A methionine, flanked by a glycine and an arginine, marks a loop on the target, a glutathione S-transferase from the grass family. That loop and the helices beside it form the site for a 74-residue minibinder.

Target sequence: MAGGGDDELKLLGAWASPFVLRVKLALSFKGLSYENVEEDLSGSKSELLLESNPVHKKVPVLLHNGKPVCESQIIVQYIDEAFAGTGGPSLLPADPHQRAVARFWGAYIDDKLLASWLQSARAKTQEEKADALKQALAAAENLEAAFTEISEGKPFFGGDSVGYLDVTLGALVAWVHAAEKLNGMRIFDATRTPRLSAFVERFGALGAAKAVLPDVDGLVEYAKQRQADAAAAASDS

Starting binder: MDLDDYDPEEVELLLIAFVQDPPNGEDAELARKFRRYFAERYGDPEEAIRDILEDYGLVEDAIEEALEFLRRHR

Predicted starting complex, target first:
Amino acid sequence: MAGGGDDELKLLGAWASPFVLRVKLALSFKGLSYENVEEDLSGSKSELLLESNPVHKKVPVLLHNGKPVCESQIIVQYIDEAFAGTGGPSLLPADPHQRAVARFWGAYIDDKLLASWLQSARAKTQEEKADALKQALAAAENLEAAFTEISEGKPFFGGDSVGYLDVTLGALVAWVHAAEKLNGMRIFDATRTPRLSAFVERFGALGAAKAVLPDVDGLVEYAKQRQADAAAAASDS
Amino acid sequence: MDLDDYDPEEVELLLIAFVQDPPNGEDAELARKFRRYFAERYGDPEEAIRDILEDYGLVEDAIEEALEFLRRHR
Repeated sequence: MAGGGDDELKLLGAWASPFVLRVKLALSFKGLSYENVEEDLSGSKSELLLESNPVHKKVPVLLHNGKPVCESQIIVQYIDEAFAGTGGPSLLPADPHQRAVARFWGAYIDDKLLASWLQSARAKTQEEKADALKQALAAAENLEAAFTEISEGKPFFGGDSVGYLDVTLGALVAWVHAAEKLNGMRIFDATRTPRLSAFVERFGALGAAKAVLPDVDGLVEYAKQRQADAAAAASDS
Repeated sequence: MDLDDYDPEEVELLLIAFVQDPPNGEDAELARKFRRYFAERYGDPEEAIRDILEDYGLVEDAIEEALEFLRRHR
């Protein structure tokens, strides 16, 4: 049903990256076939990556008939626009105000939730970790309020079906589970953020999401290896 | 770090950060500071700590590990 035969899609990515997963989810919910190119970001970046995203030199990069699109949320919006009517439902709503609200919260997920959550894991002092945790938990509560208002009691930000914000946040689901195994904490818990706690389980159970989301135990091992490498580098310094 | 310099919510967040990633070489000293802080303020400080950790979303196994760690440092 979904057409991939007229268009060549190649995704330059990395299997554990939530930004890459966001693009993979969008492609999966649209039913679009693509070639997945796994980049080794710990070593020399490929010539194709450097040519396709010379400004930031980062994954994800979507190559559509050889033409690059960079930045995960821009790529998701591009997929939604370029493949409108080819299969799965529209991710962004048609109403301009609802589109603006979706983009606002999409930016909020990255600029507030993810940024502070990553800082809580990487900060050097206990005070910096505590401050980052405060910011991450506040962001999670704000997103819970947004989910309550936008979903209007339905299962997803998109209502009865997956929308743009569900893809944007849903890319973190495997990492939510991995972080719980690593540090014993649910960033979306039944007390402070009950609806997002339920969303994590619901989104992860979707067939299109299961096809894309990585193995949680694999992410745990990946994270432990990165922690060990960072500790070794700090000791050598 | 003097825990009395922080408001109660800040101490709770410092506790969370501590149990998730105790600092090398300072973990015993900080654990004793947390134990003293809660002992001075609660009739059942371990239950207070359990309630705090639970409210912040720690799972039971992580809560028990944290309480055991704090017990080892008086």

Every structure here is computed, and every statement about binding is inferred from those structures rather than measured. Residues numbered above 100 belong to the target, and all others to the binder. Each candidate is made from and compared with the reference, the best design so far.

Problem: In the binder's first helix, L14 rests against Q126, E127 and A130, while loop residue D21 hydrogen-bonds to Q126 and forms a salt bridge with K129. What does L14Q+D21V do?

Solution: Predicted binding is weaker. Q14 loses Q126, V21 keeps only packing against K129, and L13, I16 and P23 each lose a contact. Poorer packing and lost polar bonds may both contribute.

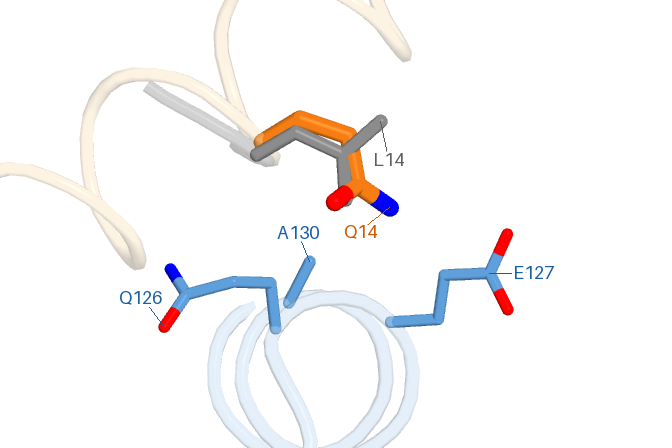
L14Q with target Q126, E127 and A130, showing the old side chain in gray, the new one in orange and the target in blue. Only one of the repeated predictions is pictured each time, with dashes for its possible hydrogen bonds; some don't hold up in repeat predictions, and the text doesn't count them.

Problem: Loop residue Y6 lies against E127, as does L14. How does Y6A+L14V fare?

Solution: It is predicted to bind far more weakly, with no reliable placement on the target. Both side chains shrink, possibly leaving E127 poorly covered.

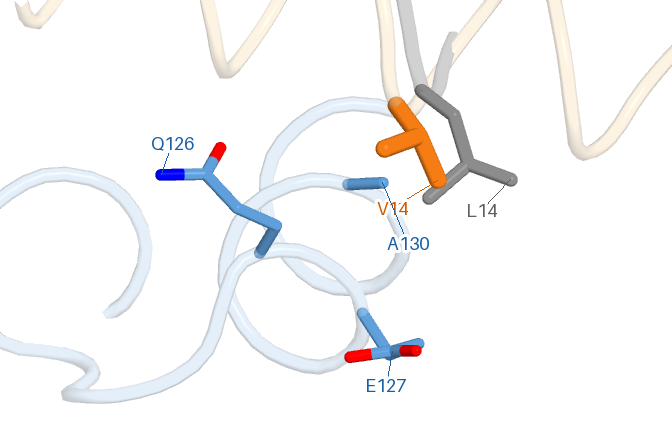
L14V with target Q126, E127 and A130.

Problem: In the third helix, D55 has a backbone hydrogen bond with R192, and Y56 contacts L137 and R192. What comes of L14F+D55T+Y56F, which also alters the contact around A130?

Solution: Predicted binding is much weaker, and the complex is uncertain. Phenylalanine may crowd position 14, but the three effects cannot be separated.

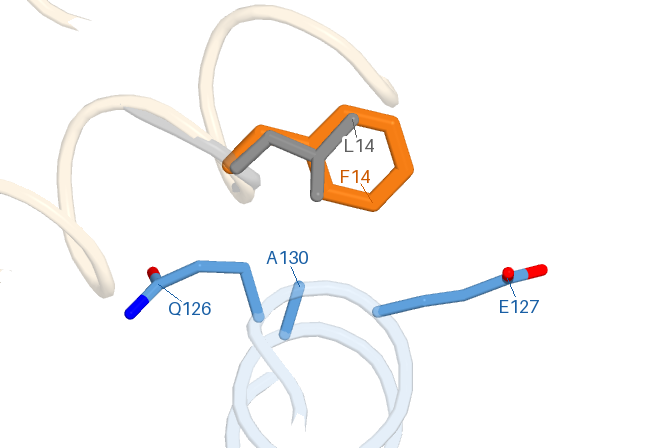
L14F with target Q126, E127 and A130.

Problem: L30, in the second helix, grazes Q126, and loop residue L58 leans on M185. What about L30A+L58F?

Solution: The pair is predicted to diminish binding sharply, leaving no trustworthy binding mode. A rigid ring may fit badly against M185.

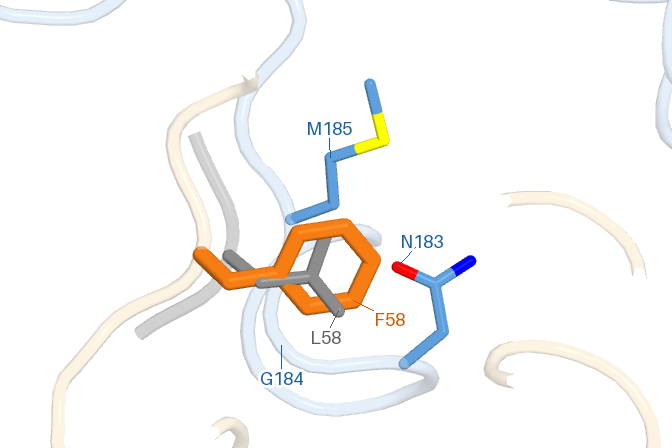
L58F with target N183, G184 and M185.

Problem: M1 touches E127, and A62 in the fourth helix sits against G184. How does M1L+A62D compare?

Solution: It is far inferior by the score, with no dependable docking. A charge pressed against a glycine's backbone could be costly, though M1L may contribute.

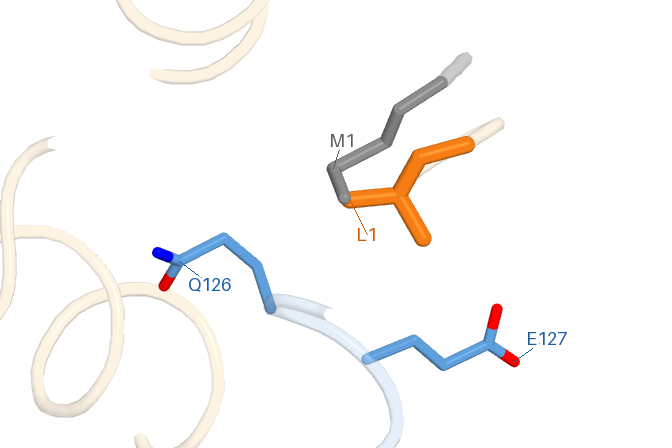
M1L with target Q126 and E127.

Problem: D55 bonds with R192, and Y56 spans L137 and R192. What follows from D55S+Y56V?

Solution: Predicted binding is far weaker, and the binder's position is unresolved. Both candidates altering Y56 fare badly, hinting that the full tyrosine matters, although both also change D55.

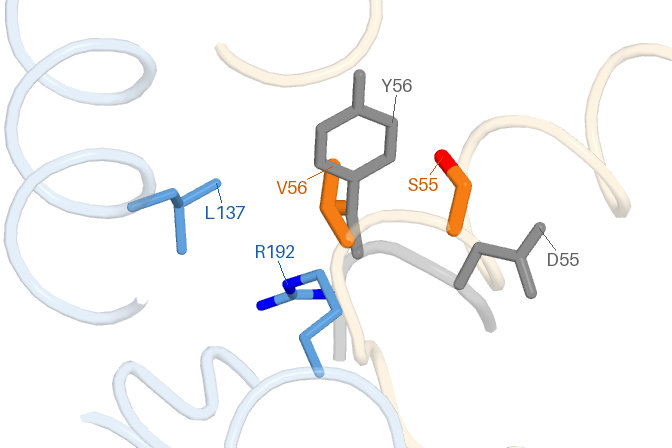
D55S and Y56V with target L137 and R192.

Problem: I16 contacts L133, L58 contacts M185, and V59 meets E180, G184 and R186, pairing its backbone with that of G184. What is the effect of I16V+L58M+V59T?

Solution: It is predicted to boost binding and becomes the reference. M58 covers both G184 and M185, while V16 only brushes L133 and M185. T59 loses R186 but keeps E180 and the backbone bond. Flexible methionine may follow the target loop better, and threonine adds polarity while retaining valine's shape, but no substitution is isolated.

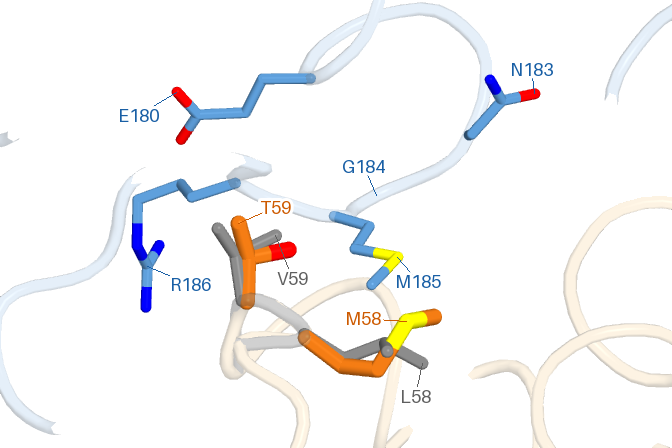
L58M and V59T with target E180 and N183 through R186.

Problem: Q20, in the first helix, lies against N183 and M185, and loop residue P23 against Q126. How does Q20D+P23M do?

Solution: It is predicted to bind much more weakly, without a credible arrangement. A short acid may suit M185 poorly, and removing proline may loosen the binder's loop.

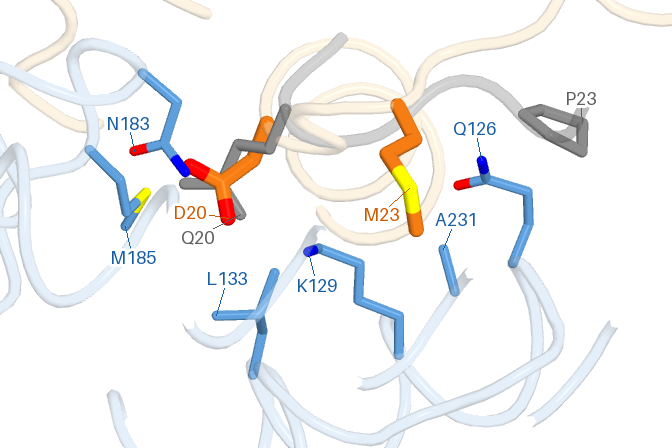
Q20D and P23M with target residues including Q126, N183 and M185.

Problem: F18 has a backbone hydrogen bond with Q126, and loop residue G57 bonds backbone to backbone with R186. What does F18W+G57D bring?

Solution: Predicted binding is much weaker. W18 keeps its bond, and D57 forms a salt bridge with R186 but approaches the like-charged D189. Despite added packing on L133 and Q126, the D21 bond to Q126 and the A62 contact with G184 vanish. Repulsion, or a backbone shape that needs glycine, may outweigh the gains.

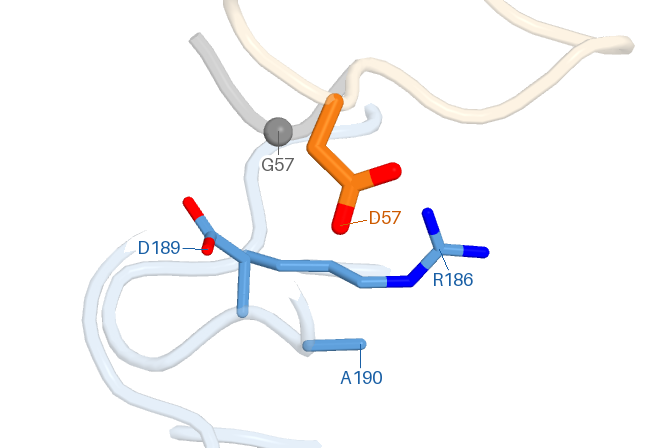
G57D with target R186, D189 and A190.

Problem: D21 engages Q126 and K129, while T59 holds E180 and G184. Where does D21Y+T59Y lead?

Solution: The candidate is far inferior by the score and finds no convincing fit. Either large ring could crowd a spot occupied by a compact residue.

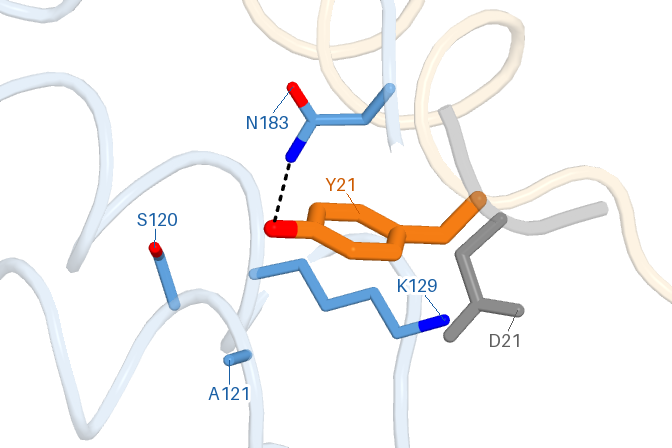
D21Y with target S120, A121, K129 and N183.

Problem: L14 covers Q126, E127 and A130, and Q20 meets N183 and M185. What happens with L14M+Q20H?

Solution: It is predicted to diminish binding greatly, and no reliable contacts can be read. All four replacements of L14 accompany losses, suggesting that leucine's shape suits this patch, though none is tested alone.

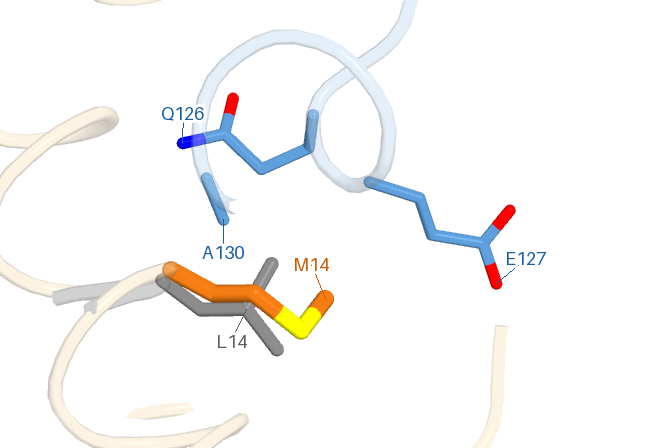
L14M with target Q126, E127 and A130.

Problem: D21 pairs its charge with K129 and bonds to Q126, and D55 bonds with R192. How does D21S+D55R fare?

Solution: It is predicted to bind more tightly and is carried forward. S21 gives up the salt bridge and the Q126 bond, scarcely reaching K129, while R55 keeps the backbone bond with R192. Q20 gains K129 and L133, and L30 settles against Q126. A small serine may leave room for this packing, although R55 could equally account for the gain.

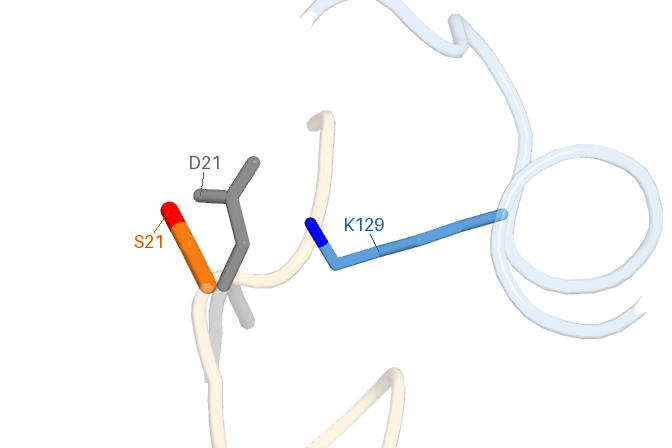
D21S with target K129.

Problem: L30 now contacts Q126, and R55 bonds with R192. What does L30M+R55M change?

Solution: Predicted binding is weaker. M30 has no lasting contact, and M55 only skims D189 and R192. M1 also loses Q126, and Q20 loses L133. The missing bond with R192 may be part of the cost.

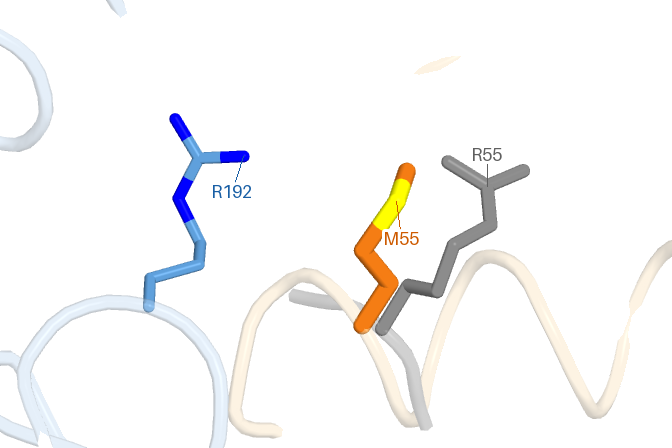
R55M with target R192.

Problem: Y6 lies against E127 and hydrogen-bonds to it, while F38 in the second helix makes no persistent target contact. What about Y6K+F38L?

Solution: The candidate is superior by the score and becomes the reference. Neither new residue holds on to the target, M1 and L30 lose Q126, and Q20 loses L133. The contacts do not explain the gain. Distant attraction between K6 and E127, or better packing inside the binder, is possible.

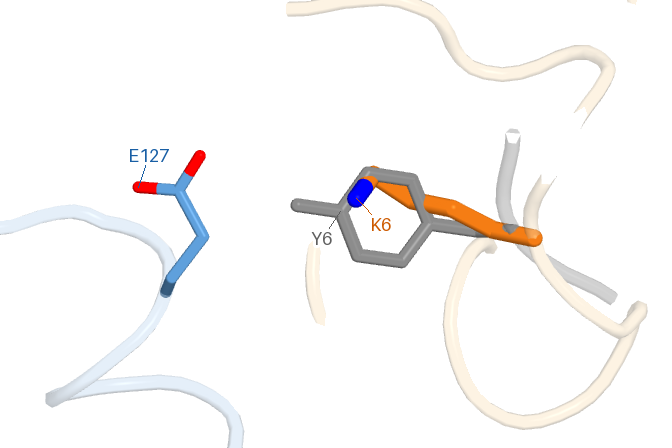
Y6K with target E127.

Problem: Q20 hydrogen-bonds to K129 and touches N183 and M185, while loop residue P22 has no stable contact. What results from Q20M+P22G?

Solution: Predicted binding is about the same, so the reference stands. M20 trades K129 for L133 and keeps N183 and M185. L13 and V16 also gain L133, and T59 gains R186. Nonpolar packing may offset the lost hydrogen bond.

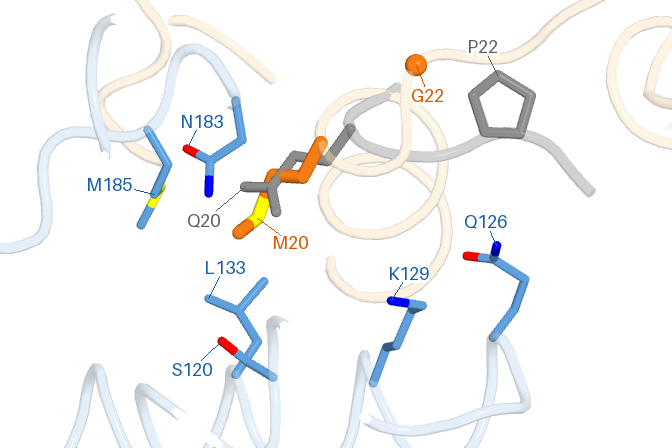
Q20M and P22G with target residues including K129, L133, N183 and M185.

Problem: D2 near the chain's start, L30 and the fourth helix's L70 all lack sustained target contacts. How does D2N+L30Q+L70V compare?

Solution: It is roughly level by the score and is not kept. The new residues stay off the target too, which probably explains the tolerance.

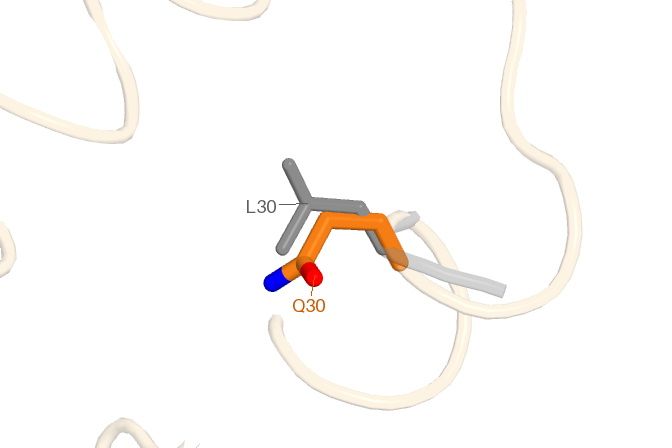
L30Q, with no target residue close enough to draw.

Problem: M58 covers G184 and M185, T59 holds E180 and G184, and A62 abuts G184. What does M58L+T59S+A62E do?

Solution: It is predicted to bind far more weakly, with no settled placement. Leucine at 58 docks in the starting design, so suspicion falls more on the lost branch at 59 or, again, an acid at 62.

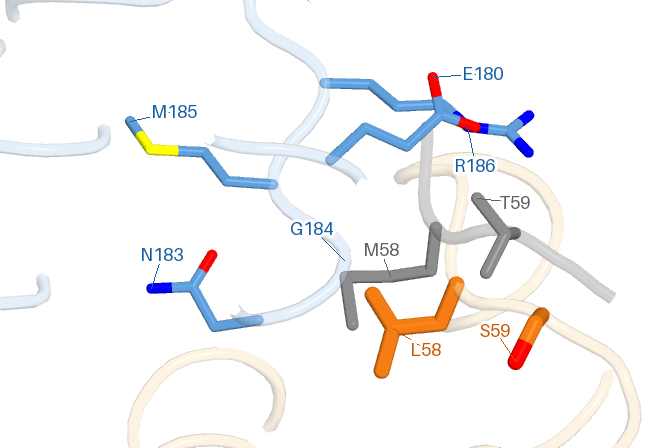
M58L and T59S with target E180 and N183 through R186.

Problem: A17, in the first helix, nestles against K129 and A130, and G57 pairs its backbone with R186. What is the outcome of A17G+G57L?

Solution: Predicted binding is much weaker, and the interface is uncertain. Glycine at 17 removes a packing methyl and may destabilize the helix, while leucine at 57 may distort the loop.

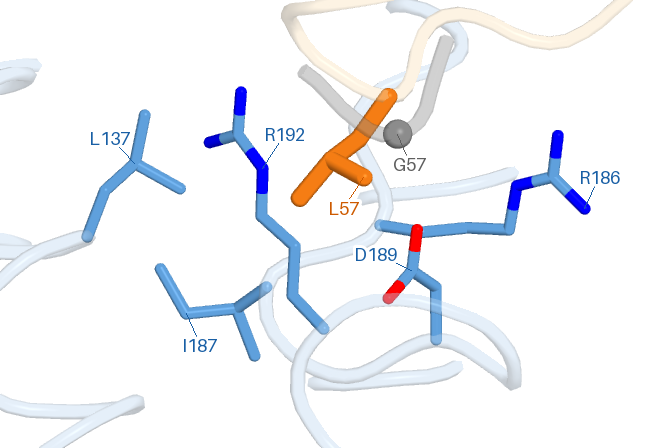
G57L with target residues including R186, D189 and R192.

The best design overall is the one reached with Y6K+F38L, which also carries I16V+L58M+V59T and D21S+D55R. Its predicted binding is far stronger than the starting design's, and its interface is modelled with confidence.

Final binder: MDLDDKDPEEVELLLVAFVQSPPNGEDAELARKFRRYLAERYGDPEEAIRDILERYGMTEDAIEEALEFLRRHR

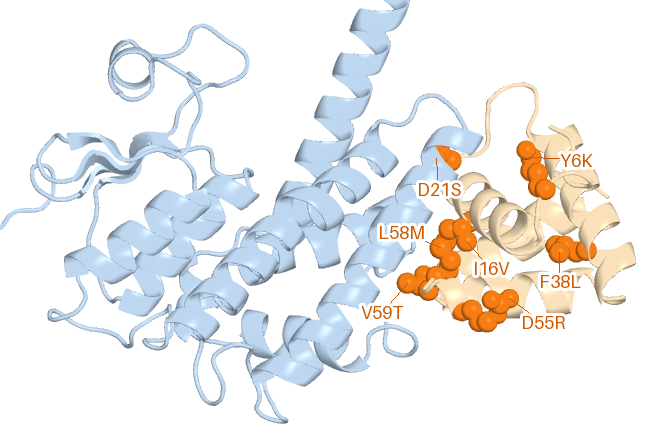
The final complex, with the target pale blue, the binder pale orange and the side chains that differ from the start as orange spheres.

The predictions favor a binder that grips two patches, although grouped substitutions leave each position's role an inference. Against the target helix from Q126 to K134, they favor nonpolar side chains of modest size: L13, L14 and A17. Position 20 bridges toward N183 and M185 and accepts a long, flexible, uncharged residue, either glutamine or methionine. Serine serves at 21, where a salt bridge to K129 appears dispensable.

Along the target loop, the favored arrangement pairs the backbones of G57 and T59 with R186 and G184. It places flexible M58 over M185, a compact branched residue at 59 and small A62 against G184, with Y56 covering L137 nearby. The predictions argue against replacing L14, A17, Y56 or G57, against rings at 21, 58 or 59, and against acids at 20, 57 or 62.